Serial edits to a designed minibinder against the putative apoptosis inhibitor iap1 of Pulicidae

The target was the putative apoptosis inhibitor iap1 from Pulicidae; the sequence used may be a single domain of it.

Target sequence: MCAQADWLTESNKLRLKYVLKSERLRTFDKWPFSDESNCSAEKMADAGFYVPNTKQKDLVTCFLCNKELDGWEETDDPWEEHNNHSNKCLLAQSRRPFQDLKESDVPIMYETLFQEFLQEYQNAKHDKRKKDAEQKFDKFKKPSRRNK

Starting binder, the first parent sequence: MEEFKKIYFKLRKFFDNPDDLSETEMIELIMILMQLAVLIRKIEKGEADKEEIREELEEIKEALEEVLEDSKDNGNVYEYIFQIYERIKKYLK

The two are predicted to dock like this:
């Protein structure tokens, strides 16, 4: 059990896990489109998408930009739909699967993810430091009341 | 610079076989990979001075220590990460 990962929200843990195509692809086990469709599970995963929950069978989310898309049709192109609905997403702009990007292209996308996680990380660190400081100061104070 | 790129590439190879990683190890390694990639980009753009590089490498070293602690029972991961950890420590001397 890793203490460092405990500060992440479940949403951010999923986004980190879904940096990996193999993990994204596993979420498509009930995907309604065949391997021959333009929006097959493989092509969806290549475009950065994963299925965030099983209640909506055609809802997908991009791990990088967090855009949610549904209403897929067999002839839809995942890259076109990704870029049209989230034109600032660097992955959508690249039109290359994340695992196939050149090393020079990857750090910019990591910067995007890191900035979003950095805020949660800093909030968690500030909350821990605040609690630790309060405990140190409280050890020489009157006992706290524990009533509703 | 070339040393940091070698370390980045070594870390990225773990994700060729993600089933060898626990979920905790996977998340920790992805975070380290992200931190290192951002640092490499800053250095290439001339946007990082020596103090910033040392500070980021200290944080990466601490994150690697967490991976080592969490992978004590996963010898393949432990040995591989230990080699990377030693390289970072050597750079920080």
């Amino acid at each position: 059990m890793c203490a460092q990962a405990d500060w992440l929200t479940e949403s951010n843990k999923l986004r980190l896990k879904y940096v990996l195509k193999s993990e994204r692809l596993r979420t498509f086990d009930k995907w309604p489109f065949s391997d021959e469709s333009n929006c097959s599970a493989e092509k969806m995963a290549d475009a950065g998408f994963y299925v965030p929950n099983t209640k909506q069978k055609d809802l997908v989310t991009c791990f990088l930009c967090n855009k949610e898309l549904d209403g897929w049709e067999e002839t839809d192109d995942p890259w076109e739909e990704h870029n049209n609905h989230s034109n600032k997403c660097l992955l959508a702009q690249s039109r290359r699967p994340f695992q196939d990007l050149k090393e020079s292209d990857v750090p910019i996308m990591y910067e995007t993810l890191f900035q979003e996680f950095l805020q949660e990380y800093q909030n968690a660190k500030h909350d821990k430091r605040k609690k630790d400081a309060e405990q140190k100061f409280d050890k020489f104070k009157k006992p706290s009341r524990r009533n509703k | 610079m070339e040393e940091f790129k070698k370390i980045y590439f070594k870390l990225r190879k773990f994700f060729d076989n993600p089933d060898d990683l626990s979920e905790t190890e996977m998340i920790e390694l992805i975070m380290i990979l992200m931190q290192l990639a951002v640092l490499i980009r800053k250095i290439e753009k001339g946007e990082a001075d020596k103090e910033e590089i040392r500070e980021e490498l200290e944080e990466i070293k601490e994150a690697l220590e967490e991976v080592l602690e969490d992978s004590k029972d996963n010898g393949n991961v432990y040995e591989y990460i230990f080699q990377i950890y030693e390289r970072i420590k050597k750079y920080l001397k």

All structures and outcomes described here were computed by predictive models; none was measured in an experiment.

1. The first mutant carried a single edit, F9L, and was predicted to be neutral for binding. Binder residue 9 lies in helix 1. In the parent sequence Phe9 made only slight contact with target Glu103, whereas Leu9 packed against it more fully. Both side chains are nonpolar, which may be why the exchange mattered so little. The parent sequence was retained.

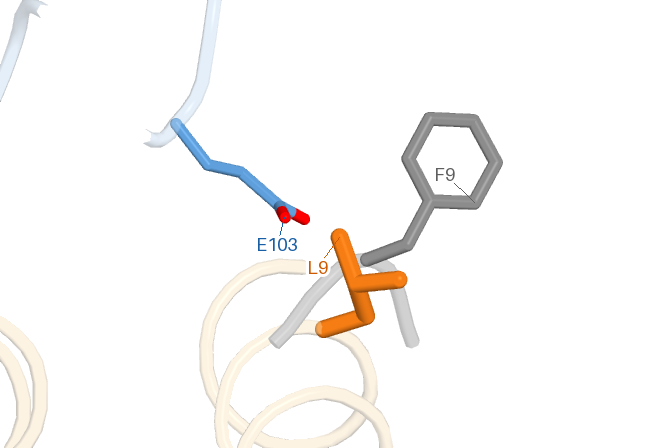
Close-up of F9L, with the old side chain in gray, the new one in orange and target Glu103 in blue. Only one of the repeated predictions is pictured each time, with dashes for its possible hydrogen bonds; some don't hold up in repeat predictions, and the text doesn't count them.

2. When M34L/A63Y was introduced into the parent sequence, predicted binding to the target was weakened. Met34, in helix 2 of the binder, had packed against target Leu16, Tyr110, Leu113, Phe114 and Phe117, while Ala63 in helix 3 had only grazed target Gln4. The mutant's modelled complex was too uncertain for its new contacts to be read. Leucine is also nonpolar but differs in shape from methionine, and may have filled this pocket less well; the bulkier Tyr63 could equally have contributed. The parent sequence was retained.

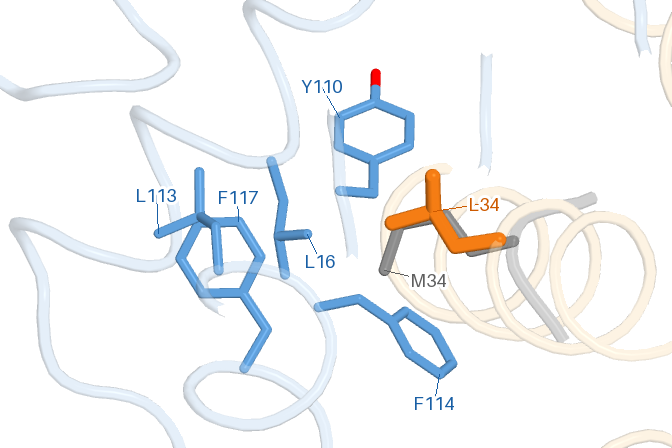
Close-up of M34L, with target Leu16, Tyr110, Leu113, Phe114 and Phe117.

3. Bearing the M26L/M34W/V38Y edits, all in helix 2, the binder was predicted to bind the target less strongly. In the parent sequence Met26 packed on target Leu20, Met34 filled the Leu16, Tyr110, Leu113, Phe114 and Phe117 pocket, and Val38 lay against target Glu111. None of the replacements could be placed reliably. Two of the three edits added large aromatic rings, and crowding is a plausible cause, though the edits were not separated. The parent sequence was unchanged.

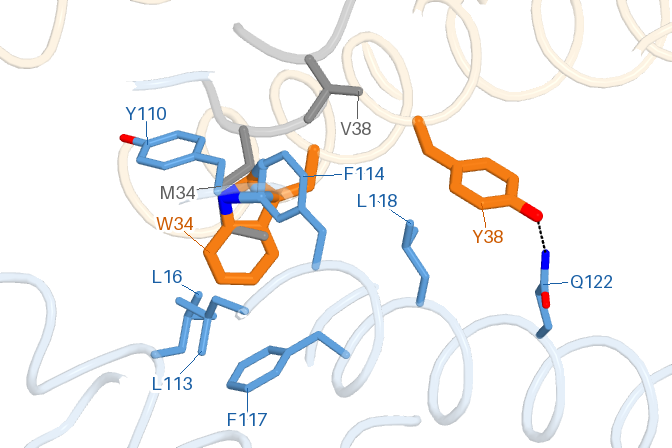
Close-up of M34W and V38Y, with target Leu16, Tyr110, Leu113, Phe114, Phe117, Leu118 and Gln122.

4. For the L33I/R41F mutant, predicted affinity for the target fell relative to the parent sequence. Both positions are in helix 2. Leu33 had touched target Tyr110 only lightly, but Arg41 had packed on target Pro107 and Ile108 and formed a salt bridge with target Glu111. The mutant's interface was not modelled with confidence. Phenylalanine carries no charge and so could not have kept that salt bridge, which may account for the loss. The parent sequence was retained.

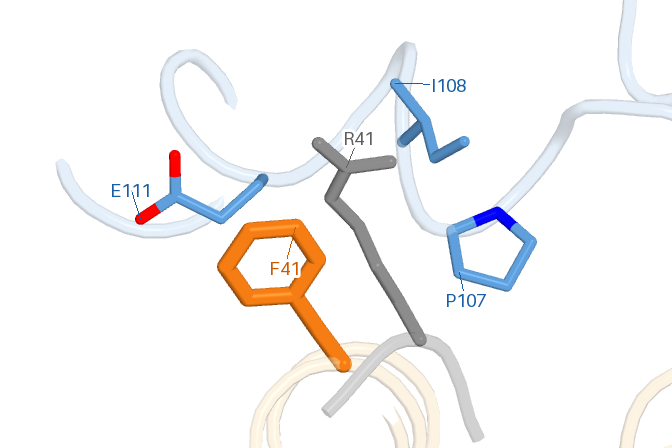
Close-up of R41F, with target Pro107, Ile108 and Glu111.

5. Once L33F/R41K was made, the predicted interaction with the target was undermined. The same two helix 2 positions were involved: Leu33, with its light contact to target Tyr110, and Arg41, paired with target Glu111 and packed on Pro107 and Ile108. No dependable new contacts could be assigned. Lysine keeps the positive charge, so loss of charge cannot be the explanation here; the larger Phe33 or the different shape of Lys41 may have been responsible. The parent sequence stood.

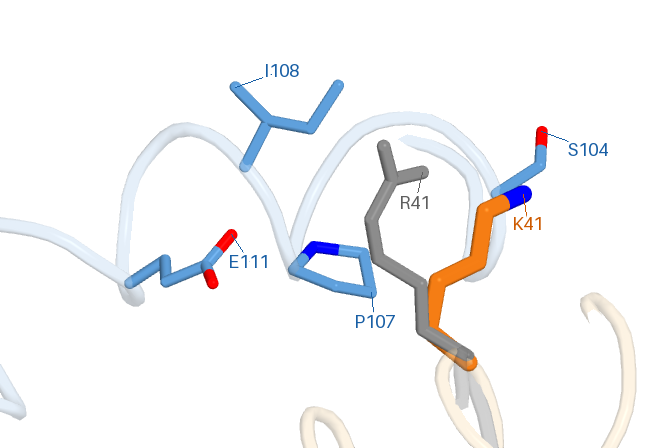
Close-up of R41K, with target Ser104, Pro107, Ile108 and Glu111.

6. The next mutant, Y8K/I27E/D70L, was predicted to be destabilizing for binding. Tyr8 in helix 1 had packed on target Tyr110, Ile27 in helix 2 on target Lys13, and Asp70 in helix 3 had brushed target Met1 and Cys2. The replacements had no trustworthy placement. Two nonpolar or aromatic contacts were exchanged for charged side chains, which probably suited a largely hydrophobic surface poorly, although Glu27 might have been expected to attract Lys13. The parent sequence was retained.

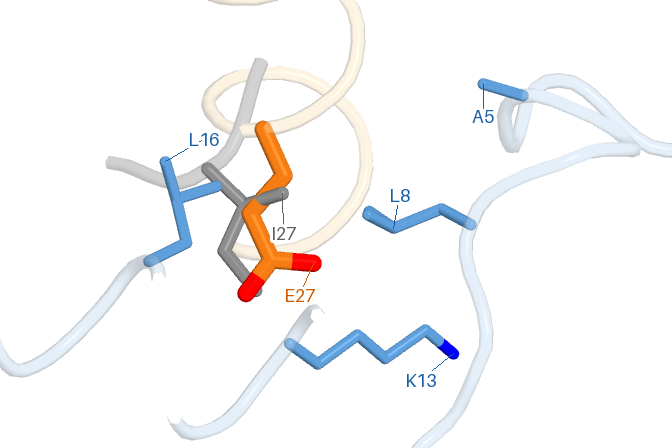
Close-up of I27E, with target Ala5, Leu8, Lys13 and Leu16.

7. When F9Y/L33M/A63V was introduced into the parent sequence, predicted binding was left essentially unchanged. Tyr9 packed on target Glu103 and hydrogen-bonded to both its backbone and its side chain, where Phe9 had made only slight contact. Met33 still touched target Tyr110 lightly, Val63 lost the faint contact of Ala63 with target Gln4, and binder Met31 no longer packed on target Leu16. The polar gains at Glu103 may have been offset by these small losses. The parent sequence was kept.

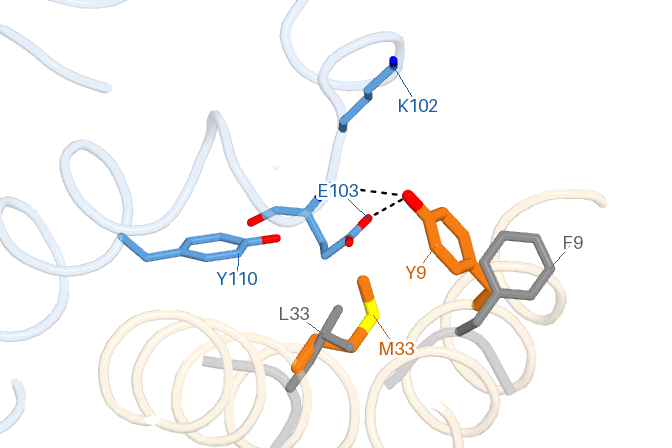
Close-up of F9Y and L33M, with target Lys102, Glu103 and Tyr110.

8. Bearing the F15L edit, the binder was predicted to bind the target more strongly. Residue 15 is in helix 1, and both Phe15 and Leu15 packed on target Leu20. Binder Pro18 gained a contact with the same leucine, while Met34 lost its contact with target Phe117. The smaller nonpolar side chain may have left room for Pro18 to approach. As the only edit, F15L accounted for the predicted gain, and it was carried into the new parent sequence.

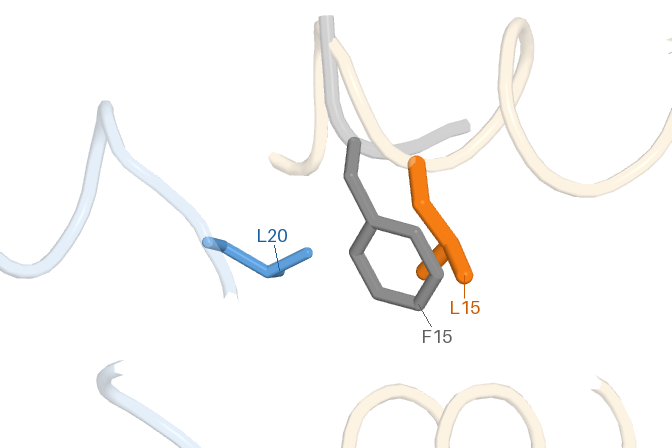
Close-up of F15L, with the old binder laid onto the new pose and target Leu20 drawn.

9. For the L15K/R41K/E66S mutant, predicted affinity for the target fell far below that of the parent sequence. Leu15 had packed on target Leu20; Arg41 had packed on Pro107, Ile108 and Glu111 while keeping its salt bridge with Glu111; Glu66 in helix 3 had barely met target Ala3. The resulting interface could not be modelled reliably. Placing a charged lysine against nonpolar Leu20 is a likely contributor, but the three edits were not tested apart. The parent sequence was retained.

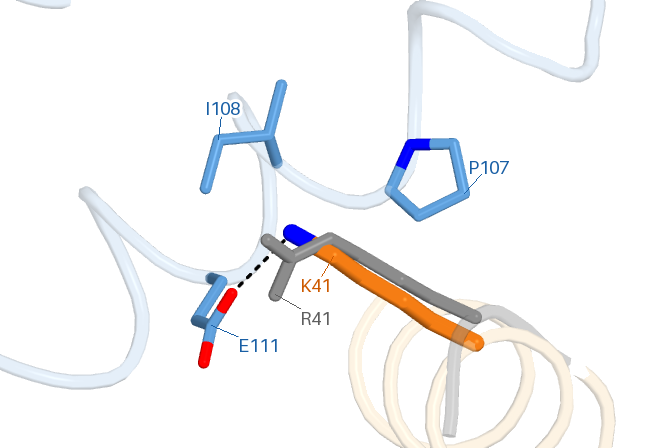
Close-up of R41K, with target Pro107, Ile108 and Glu111.

10. Once D16H/M31I was made, the predicted interaction with the target was strengthened. In helix 1, Asp16 had lightly touched target Ser22, and His16 packed on Gln99 instead. In helix 2, Met31 had packed on target Trp7 and Leu16, and Ile31 on Leu8 and Leu16. The whole pose shifted: binder Arg12 reached target Val106 and Met34 reached Trp7 and Phe117, while Pro18 left Leu20 and Ser22 and Met26 left Lys17. The fuller nonpolar contacts of Met34 may have helped. Both edits passed into the new parent sequence.

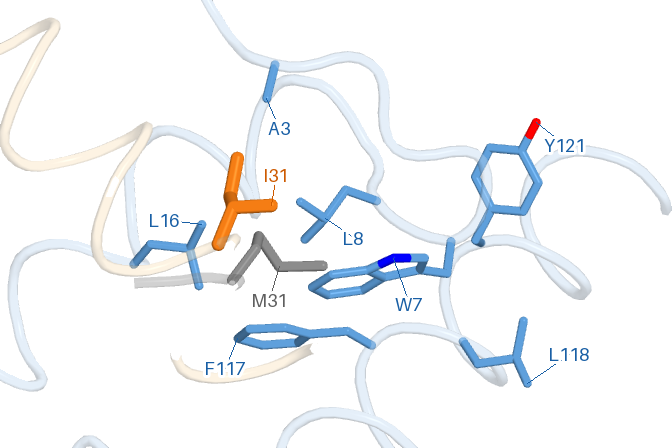
Close-up of M31I, with target Ala3, Trp7, Leu8, Leu16, Phe117, Leu118 and Tyr121.

11. The mutant I30A/L33I/E56M was predicted to be stabilizing for binding. In helix 2, Ile30 had packed on target Leu16, Val19 and Leu20, of which Ala30 kept only Leu16; Ile33 packed on target Tyr110 as Leu33 had. Residue 56, in helix 3, had no steady target contact either way. Binder Glu23 gained target Lys17, and Ile27 gained Lys13 and Leu14, but Tyr8 lost Tyr110, His16 lost Gln99 and Ile31 lost Leu16. With gains and losses so mixed, the contacts did not explain the improvement. All three edits were carried forward.

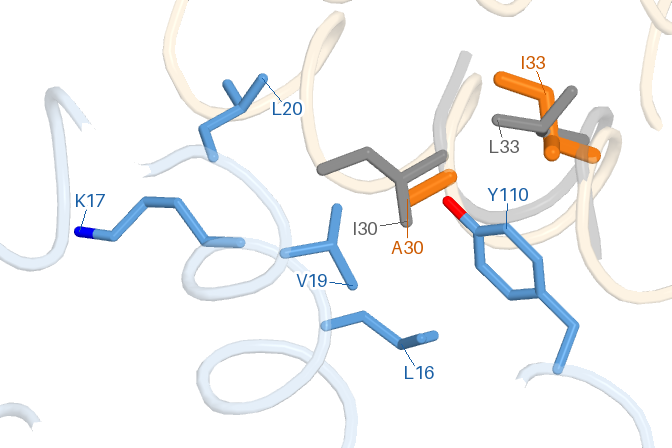
Close-up of I30A and L33I, with target Leu16, Lys17, Val19, Leu20 and Tyr110.

12. When F9L/E59N was introduced into the parent sequence, predicted binding to the target was improved. Leu9 packed on target Glu103, as Phe9 had in this parent. In helix 3, Glu59 had lightly touched target Gln4, and Asn59 lightly touched Met1 and Gln4. Binder Ile27 lost its contact with target Leu14. These small changes did not account for the gain, and F9L alone had been neutral in the starting binder. Both edits entered the new parent sequence.

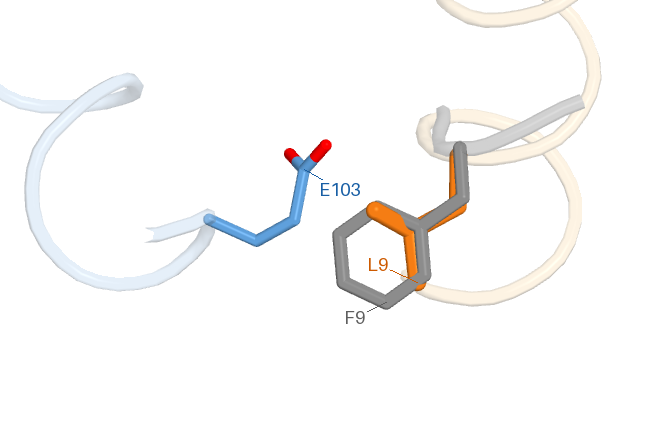
Close-up of F9L, with target Glu103.

13. Bearing the R12N/K13R edits, the binder was predicted to bind the target less strongly. In helix 1, Arg12 had formed a salt bridge with target Glu103 and packed on Val106; Asn12 only skimmed target Tyr110. Lys13 had made no steady contact, whereas Arg13 formed a salt bridge with Glu103. That new charge pair evidently did not make up for the deficit, perhaps because the packing on Val106 was still missing. The parent sequence was retained.

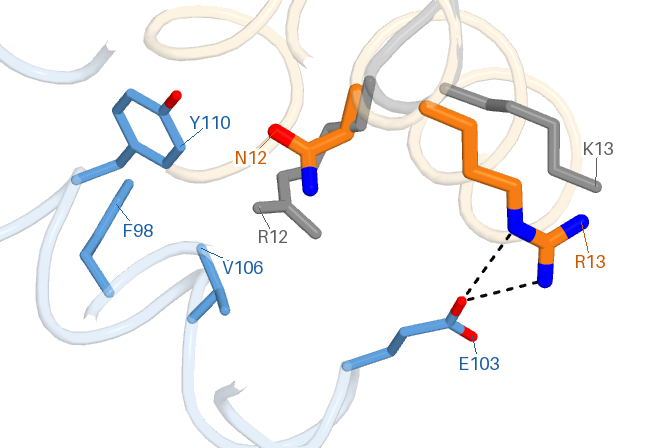
Close-up of R12N and K13R, with target Phe98, Glu103, Val106 and Tyr110.

14. For the R12N/K45R mutant, predicted affinity for the target fell relative to the parent sequence. Asn12 again lost the salt bridge with target Glu103 and the packing on Val106, keeping slight contact with Tyr110. At the far end of helix 2, Lys45 and Arg45 each formed a salt bridge with target Glu111. Since that pairing survived, the loss of a charged side chain at position 12 is the likelier cause. The parent sequence was unchanged.

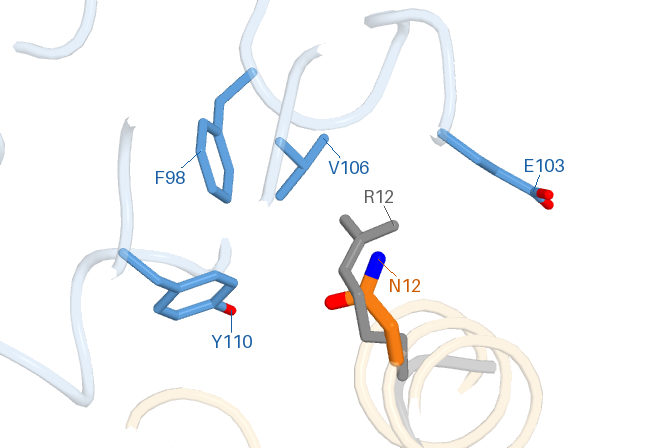
Close-up of R12N, with target Phe98, Glu103, Val106 and Tyr110.

15. Once M26R/M34I was made, the predicted interaction with the target was undermined. Met26 had packed on target Leu20 and Glu23; Arg26 kept Leu20 and gained a salt bridge with Glu23, but sat near the like-charged target Arg26. Ile34 held Trp7, Tyr110 and Phe114 but lost Leu16, Leu113 and Phe117. Elsewhere, Tyr8 and Arg12 gained contacts with Tyr110, and Ala30 lost Leu16. The reduced nonpolar packing at position 34 may have outweighed the gains. The parent sequence was retained.

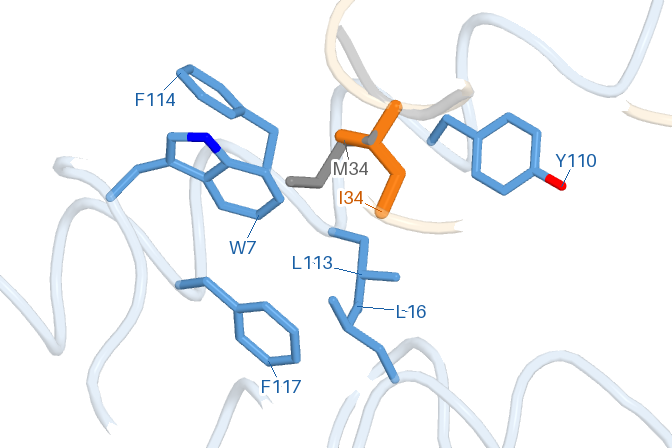
Close-up of M34I, with target Trp7, Leu16, Tyr110, Leu113, Phe114 and Phe117.

16. The mutant A37L/K45R was predicted to be strongly destabilizing for binding. Ala37, in helix 2, had packed on target Pro107 and Tyr110, and Lys45 had paired with target Glu111. Neither replacement could be placed with confidence. K45R had kept its salt bridge in an earlier mutant, so the bulkier Leu37, perhaps too large for its site, is the stronger suspect, though it was not tested alone. The parent sequence was retained.

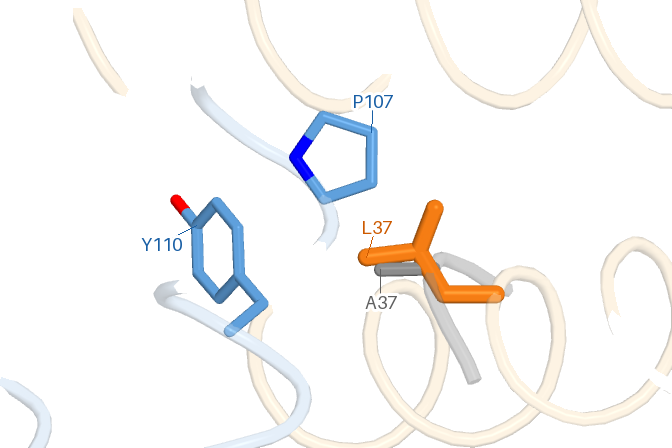
Close-up of A37L, with target Pro107 and Tyr110.

The best binder overall was therefore the parent sequence that carried F9L, F15L, D16H, I30A, M31I, L33I, E56M and E59N. It was predicted to bind far better than the starting binder, with a confidently modelled interface.

Final binder: MEEFKKIYLKLRKFLHNPDDLSETEMIELAIIIMQLAVLIRKIEKGEADKEEIREMLENIKEALEEVLEDSKDNGNVYEYIFQIYERIKKYLK

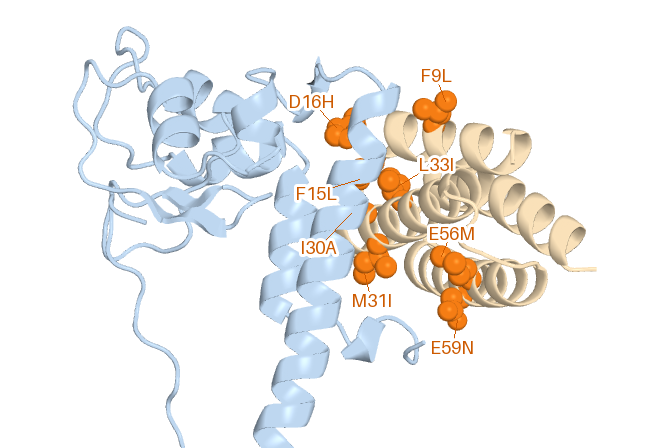
The whole final complex, with the target in pale blue, the binder in pale orange and the side chains that differ from the start as orange spheres.

Taken together, the predictions favored a binder that lays a mostly nonpolar helix 2 against the target and frames it with charge pairs. Position 34 was central: methionine packed on target Trp7, Leu16, Tyr110, Leu113, Phe114 and Phe117, and every mutant with leucine, tryptophan or isoleucine there was predicted to be weaker, always alongside another edit. Position 37 favored a small side chain beside Pro107 and Tyr110. Position 15 favored leucine against Leu20, and lysine there is best avoided. Isoleucine was accepted at positions 31 and 33, and alanine at 30, within improved combinations.

Among the charged positions, arginine at 41 served target Glu111, Pro107 and Ile108; both phenylalanine and lysine appeared only in weaker mutants, so positive charge alone may not suffice. Arginine at 12 was favored for Glu103 and Val106, and asparagine was not. Either lysine or arginine at 45 could pair with Glu111. Position 9 tolerated phenylalanine, leucine or tyrosine near Glu103. The predictions advised caution with added bulk in the helix 2 pocket, with charge in place of Tyr8 or Ile27, and with positive charge at position 26 near target Arg26, although none of these last edits was tested alone.